# Nanobody mutations against a DUF1858 domain-containing protein

The target is a DUF1858 domain-containing protein from Actinomycetota: MSGAAPGKAAPGEGGRPRVRGSTTIAELLRRHPDGSARRLLAAIGVPCAYCGGAPREPITQAARRHGRDPGAFLRVFQALDEGWPADELIAAAQRKTDKKR

The starting nanobody, numbered sequentially along its chain, is: QVQLVESGGGLVQSGDSLRLSCTASGRISDFNVLGWYRQAPGKRRELVADIYSNGMLDYADSVKGRFTISRDNTKDTVYLQMNSLKPEDTAVYYCNAFRFKGRLEYWGKGTQVTVSS

Computed backbone of the complex, before any changes:
Amino acid sequence: MSGAAPGKAAPGEGGRPRVRGSTTIAELLRRHPDGSARRLLAAIGVPCAYCGGAPREPITQAARRHGRDPGAFLRVFQALDEGWPADELIAAAQRKTDKKR
Amino acid sequence: QVQLVESGGGLVQSGDSLRLSCTASGRISDFNVLGWYRQAPGKRRELVADIYSNGMLDYADSVKGRFTISRDNTKDTVYLQMNSLKPEDTAVYYCNAFRFKGRLEYWGKGTQVTVSS
């Protein structure tokens, strides 16, 4: 656990609502016009989710469709707002959850 | 550390073609993705095209069908073939190389492309 973050951004500097489970793939792509959301989708093994599929599909639904933990998708895309996510968050989003037991 | 150097930019007319090159001082095969980005004055830098190590390609909607990204690993070079250029394509174009694990990222200095009407 890191110490307190003395540079907590002033309220409103980011200006936008946080990514939610209901945030769609299309919204993620628009949110990151620098292409980082497309790269992150590729890194977690879901590149086809943005290629022309259902642009209104929520990220939690995309996670379930690909056999992944919806919470892990939420966390990795929330982290993207701060920069490229830590390796452990990406790995958590890559893990399949179906058929584990 | 890898250096990326772009070339091939210039002033062209609407409808013309231009080919950009990006030469790396290291091996481009070491990266998960190689890309081209562009930034017009007063705008955020935006993705133009990515080529992934598994062969997957990705293009911004605004350039699909007109631009083609490719690479030559033996020359450690990434290309952007730009056809049917429009004034809206005017920007500084940057080469990017990125490895996901460990967030290893390199940028070129950029090359100017100007498309007159």
């Amino acid at each position: 656990m890191s110490g307190a973050a003395p540079g907590k951004a002033a309220p409103g500097e980011g200006g936008r609502p946080r990514v939610r489970g209901s945030t769609t793939i299309a919204e993620l792509l628009r949110r990151h016009p620098d292409g980082s959301a497309r790269r992150l989708l590729a890194a977690i093994g879901v590149p086809c989710a943005y290629c022309g599929g259902a642009p209104r599909e929520p990220i939690t639904q995309a996670a379930r469709r690909h056999g992944r933990d919806p919470g892990a998708f939420l966390r990795v895309f929330q982290a993207l707002d701060e920069g490229w996510p830590a390796d452990e968050l990406i790995a958590a989003a890559q893990r399949k959850t179906d058929k584990k037991r | 550390q890898v250096q990326l150097v772009e070339s091939g930019g210039g002033l062209v007319q609407s409808g013309d073609s231009l080919r950009l090159s990006c030469t790396a001082s290291g091996r481009i095969s070491d990266f998960n993705v190689l890309g081209w980005y562009r930034q017009a004055p007063g705008k955020r830098r935006e993705l133009v095209a990515d080529i992934y190590s598994n062969g997957m390609l990705d293009y911004a909607d605004s350039v699909k069908g007109r631009f083609t990204i490719s690479r030559d690993n033996t020359k450690d070079t990434v290309y952007l073939q730009m056809n049917s250029l429009k004034p809206e394509d005017t920007a500084v174009y940057y080469c990017n190389a990125f490895r996901f694990k460990g967030r290893l990222e390199y940028w070129g200095k950029g090359t100017q492309v100007t498309v007159s009407s």

Every structure here is computed, and every statement about binding is inferred from those models rather than measured.

## CDR2 and CDR3 along the R39 helix

Step 1, Y52->W, gives a much poorer predicted binder than the parent sequence, which for now is the starting nanobody. In CDR2, Y52 rests against A42 on a target helix. With tryptophan, the nanobody cannot be placed reliably. An alanine offers only a small, shallow surface, so the larger indole may not fit against it.

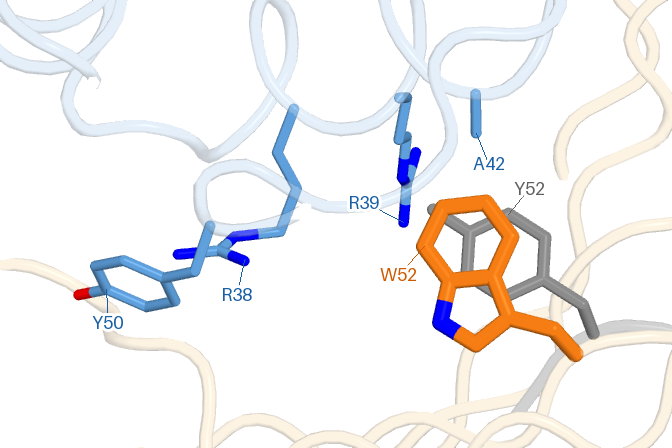
Y52->W beside target R38, R39, A42 and Y50, with the old side chain in gray, the new one in orange and target residues in blue. Each close-up shows one of several predicted models, with close polar atoms joined by dashes; the text counts only contacts that most of the models share.

Step 2 tries Y52->E, and this too is a far poorer predicted binder, with no dependable docking. A negative charge might seem attractive near the target's arginines, but glutamate gives up the ring that covers A42. Together, the two mutations suggest that this spot suits a flat side chain of about tyrosine's size.

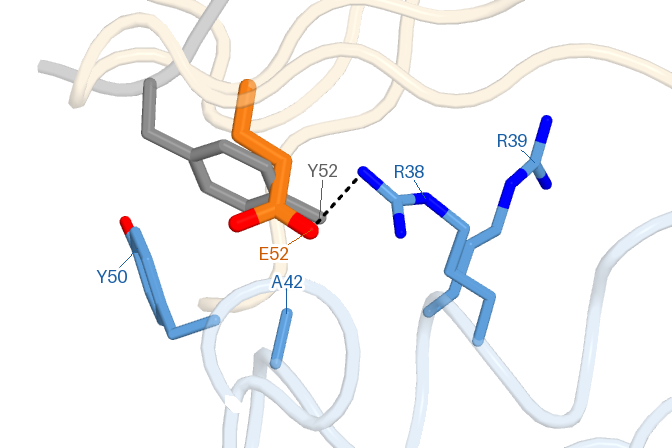
Y52->E near target R38, R39, A42 and Y50.

Step 3, F100->Y in CDR3, makes a much poorer predicted binder. F100 lies against target A43 and W84, and its backbone hydrogen-bonds to W84. Adding just a hydroxyl leaves the binding mode uncertain, perhaps because this nonpolar patch has neither room nor a partner for it.

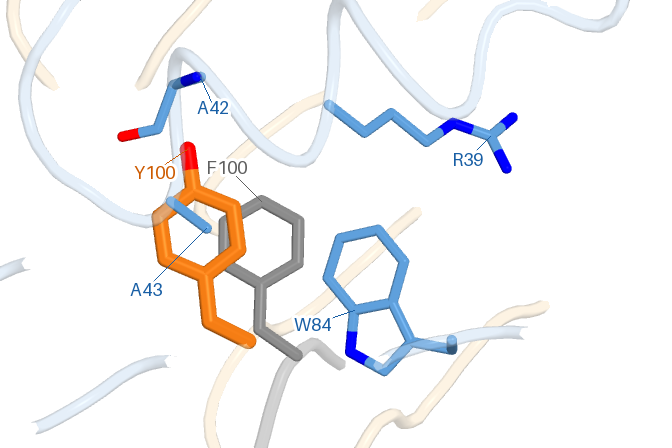
F100->Y among target R39, A42, A43 and W84.

With D50->N in step 4, the nanobody is a poorer predicted binder. D50 in CDR2 forms a salt bridge with target R39, whereas asparagine, similar in shape but neutral, holds no lasting contact. Binder V33 and Y37 also stop leaning on R39, although F100 gains contact with target A42. The charge probably helps hold the arginine where its other partners can reach it.

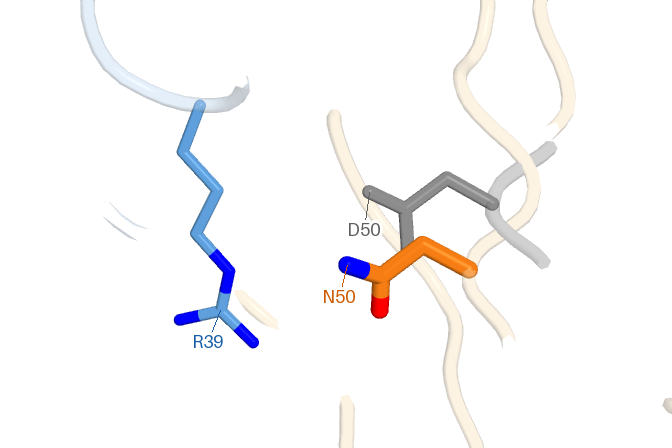
D50->N next to target R39.

Step 5 combines D58->W/Y59->M/F100->I and yields a far poorer predicted binder. In the parent sequence, CDR2's D58 pairs with target R38, its neighbour Y59 has no regular target contact, and F100 covers A43 and W84. The variant has no trustworthy placement. Losing the ring at 100 is a plausible cause, but the three mutations cannot be separated.

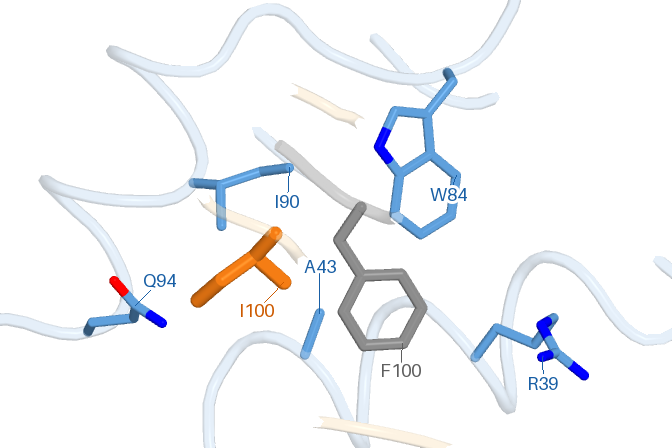
F100->I with target R39, A43, W84, I90 and Q94.

F100->L alone, in step 6, is also a much poorer predicted binder. The nanobody docks differently, with L100 against target G67, R68 and D69 instead of A43 and W84. Hydrophobicity alone apparently does not anchor CDR3 at the original site, which may need the broad face of a phenyl ring.

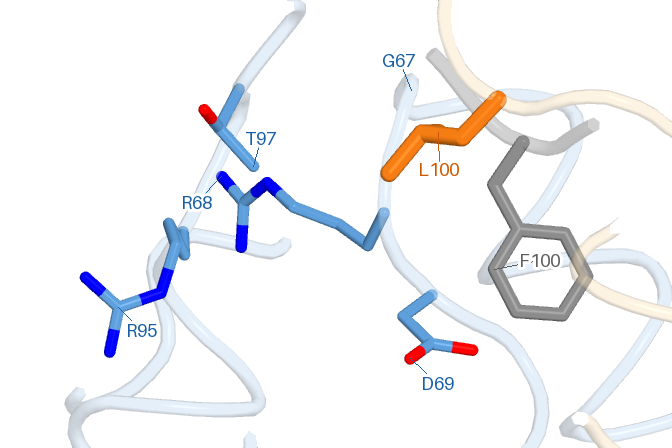
F100->L near target G67, R68 and D69, with the earlier binder laid onto the new pose.

## CDR3 beside W84

Step 7, R103->V, produces a far poorer predicted binder. The long side chain of R103 lies against target W84, and with valine the model finds no convincing arrangement. The lost contact could matter, but so could putting a stiff, beta-branched residue into this part of CDR3. This step cannot tell the two apart.

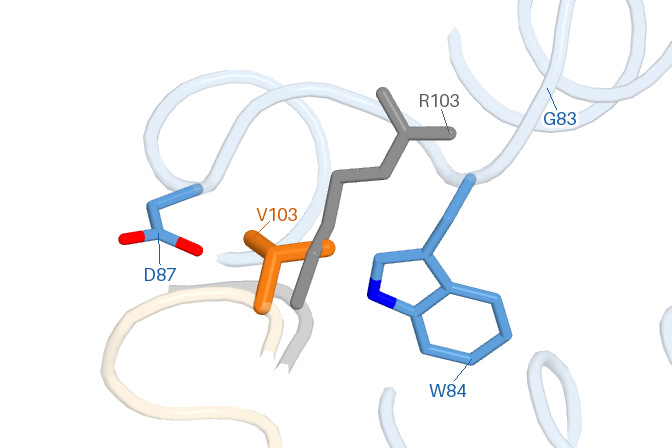
R103->V near target G83, W84 and D87, with the variant laid onto the earlier design's pose.

In step 8, F98->N leaves a much poorer predicted binder. F98 is another CDR3 ring touching target W84, and the asparagine variant does not settle into a reliable complex. A small polar amide is probably a weak substitute for an aromatic surface next to a tryptophan. After eight steps, the parent sequence is still the starting one.

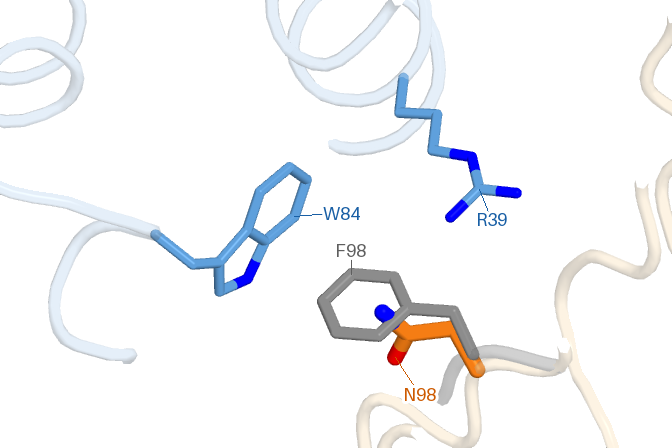
F98->N beside target R39 and W84, with the variant laid onto the earlier design's pose.

## CDR1 and the R38 edge

Step 9, I28->L/V33->A/D58->Y, is a better predicted binder and becomes the parent sequence. In CDR1, position 28 makes no persistent target contact with either side chain, and A33 still touches target R39, as valine does. The clearest change is at 58, where the salt bridge to target R38 gives way to a tyrosine lying against that arginine. F100 also picks up target A42. An aromatic ring can suit both the aliphatic stem and the flat charged tip of arginine, but this step alone does not show which mutation helps.

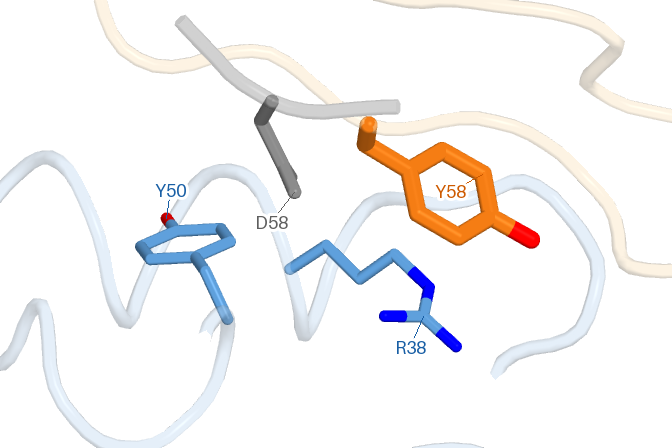
D58->Y beside target R38 and Y50.

Step 10 reverts one position, Y58->D, and the result is a far poorer predicted binder than the new parent sequence. The aspartate touches R38 and restores the salt bridge, yet that does not make up for the ring. This isolates Y58 as valuable in this background, and it stays. A likely reason is that an ion pair at the edge of an interface competes with water, while a ring buries more surface.

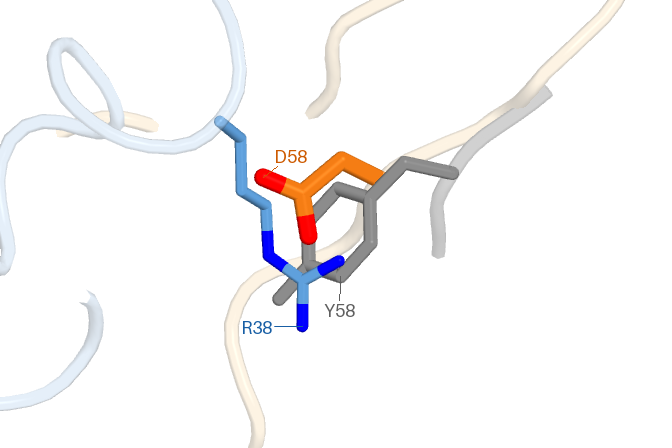
Y58->D next to target R38.

Step 11 introduces L34->I/K101->R/R103->L, giving a much poorer predicted binder. In the parent sequence, L34 in CDR1 only grazes target R39, and K101 in CDR3 only grazes target D87. R103 lies against W84 and here also hydrogen-bonds to its backbone. The variant's position on the target is unresolved. The mutation at 103 removes the most obvious contact, but the two conservative swaps could also disturb the loops.

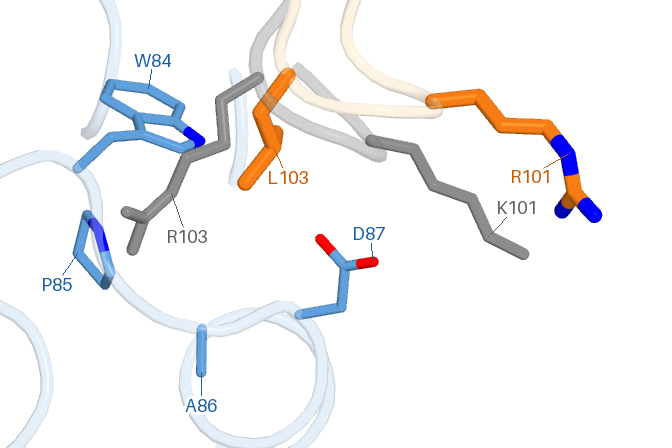
K101->R and R103->L near target W84, P85, A86 and D87, with the variant laid onto the earlier design's pose.

A33->V, in step 12, makes a better predicted binder and is carried forward. Both side chains touch target R39, and valine may fill the space beside it more fully. The contacts do not really explain the gain, since the salt bridge from binder E105 to R39 disappears. The result does suggest that step 9 improves despite its alanine. The parent sequence now differs from the start by I28->L/D58->Y.

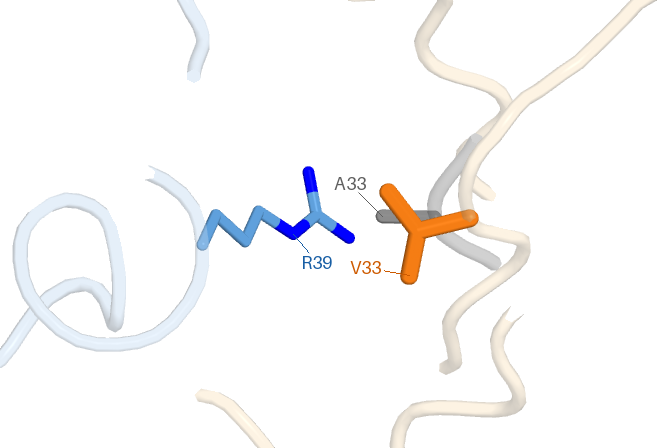
A33->V against target R39.

## CDR3 across R39 and W84

Step 13, F100->M, is a far poorer predicted binder. By now F100 spans target R39, A42, A43 and W84 and keeps its backbone hydrogen bond to W84. With methionine, no credible docking emerges. Since tyrosine and leucine also fare badly as single mutations, the site seems to call for a side chain that is flat, rigid and entirely nonpolar.

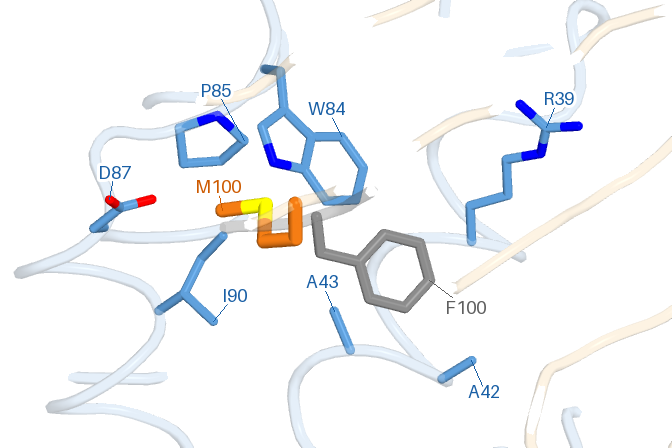
F100->M among target R39, A42, A43 and W84, with the variant laid onto the earlier design's pose.

For N96->P in step 14, the outcome is a much poorer predicted binder. N96, at the base of CDR3, hydrogen-bonds to target R39. Proline makes no stable contact, and the nanobody shifts on the target. Binder D50 loses its salt bridge to R39, Y52 loses touch with that arginine, and framework Y37 trades its packing against R39 for a hydrogen bond. R103 gains a hydrogen bond to the backbone of target W84, which does not compensate. Proline both removes the side-chain amide and constrains the backbone, so either effect could upset the arrangement around R39.

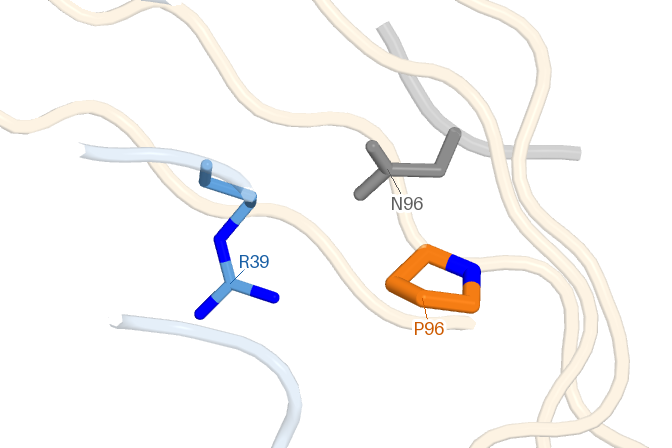
N96->P beside target R39.

Step 15, R103->G, yields a better predicted binder, which takes over as the parent sequence. Arginine lies against target W84, whereas glycine hardly reaches it. Elsewhere, the E105 salt bridge to target R39 returns and M56 in CDR2 gains contact with target C51, while Y37 no longer leans on R39. The arginine's contact with W84 is therefore dispensable in this background. Glycine may let CDR3 turn more comfortably, which would also fit the poor result with valine in step 7, although that mutation has a different parent sequence.

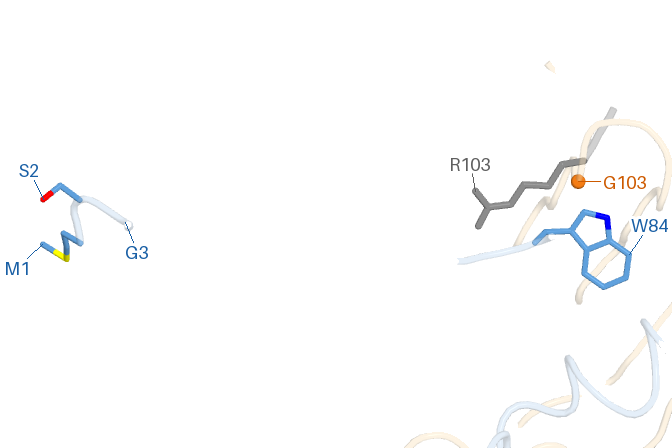
R103->G with target W84 and the N-terminal M1, S2 and G3.

## CDR2 and its neighbours at R38 and A42

With Y58->F in step 16, the nanobody is about as good a predicted binder as the parent sequence, which keeps its tyrosine. Phenylalanine lies against target R38 just as tyrosine does, though binder M56 loses its contact with target C51. The ring appears to do the work at 58, with little help from the hydroxyl. Compare position 100, where the same hydroxyl makes a large difference.

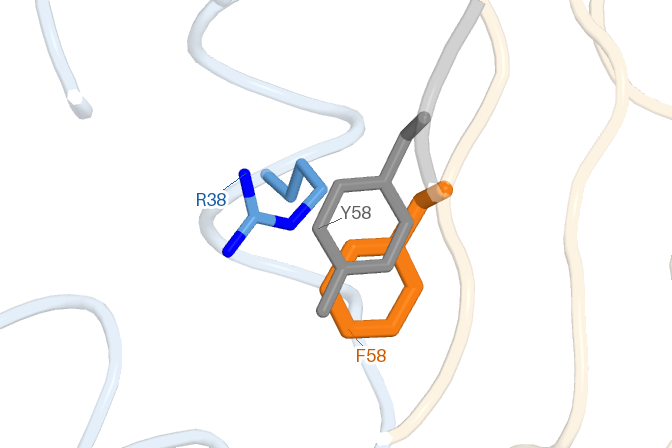
Y58->F against target R38.

Step 17, V33->Y/Y52->F/G103->D, gives a far poorer predicted binder and is not kept. In the parent sequence, V33 touches target R39, Y52 covers R39 and A42, and G103 just brushes W84. The variant cannot be docked with any certainty. Tyrosine at 33 could crowd R39, and aspartate at 103 could restrict the loop or repel target D87. With three mutations at once, the step does not show whether Y52 needs its hydroxyl.

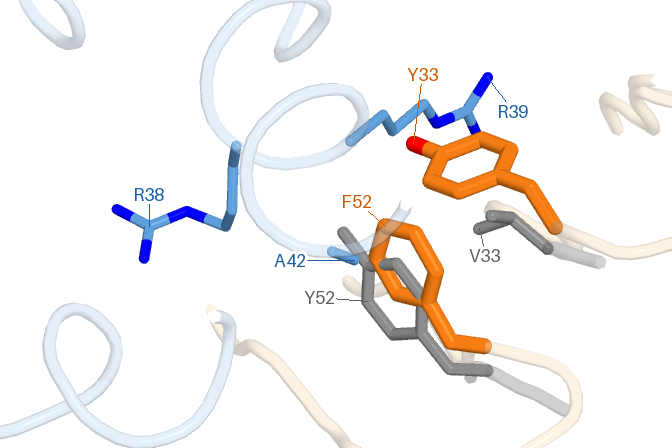
V33->Y and Y52->F near target R38, R39 and A42, with the variant laid onto the earlier design's pose.

## The interface as a whole

The best design overall comes from step 15 and carries I28->L/D58->Y/R103->G. It is a much better predicted binder than the starting nanobody, and its interface is modelled with confidence.

Its sequence is: QVQLVESGGGLVQSGDSLRLSCTASGRLSDFNVLGWYRQAPGKRRELVADIYSNGMLYYADSVKGRFTISRDNTKDTVYLQMNSLKPEDTAVYYCNAFRFKGGLEYWGKGTQVTVSS

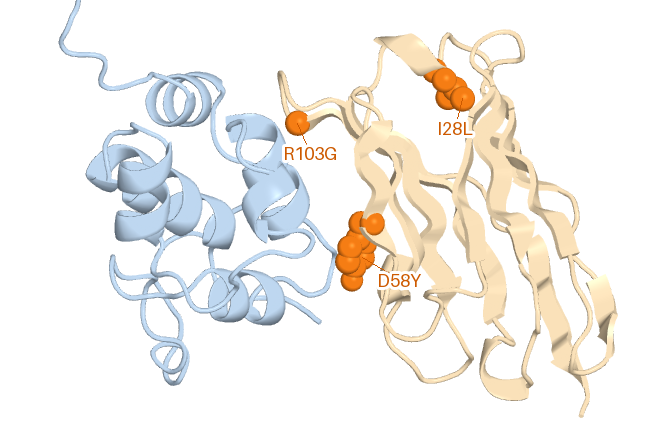
The final complex, with the target in pale blue, the binder in pale orange and the side chains that differ from the start as orange spheres.

The predictions favor a binder that surrounds target R39. Binder D50 and E105 supply negative charge, N96 supplies a hydrogen bond, and V33, Y52, F98 and F100 enclose the side chain. Position 50 does better with its charge, 33 with valine over alanine, and 52 with tyrosine over tryptophan or glutamate. The neighbouring target R38 prefers a different partner: an aromatic ring at binder position 58, either tyrosine or phenylalanine, rather than aspartate.

The nonpolar patch formed by target A42, A43 and W84 favors phenylalanine at 100, with F98 alongside on W84. Glycine is the best residue tried at 103, probably for the sake of loop shape. At the margins, binder M56 covers target P47, C48 and C51, Y37 hydrogen-bonds to the backbone of target D34, and the backbone of G102 bonds to target D87, though no step mutates those three binder residues. L28 is carried along with no demonstrated role.

The models argue against tyrosine, leucine or methionine at 100, asparagine at 50 or 98, proline at 96 and valine at 103. They also warn against assuming that every target arginine is best met with an acid, since R39 favors one at position 50 while R38 favors a ring at 58.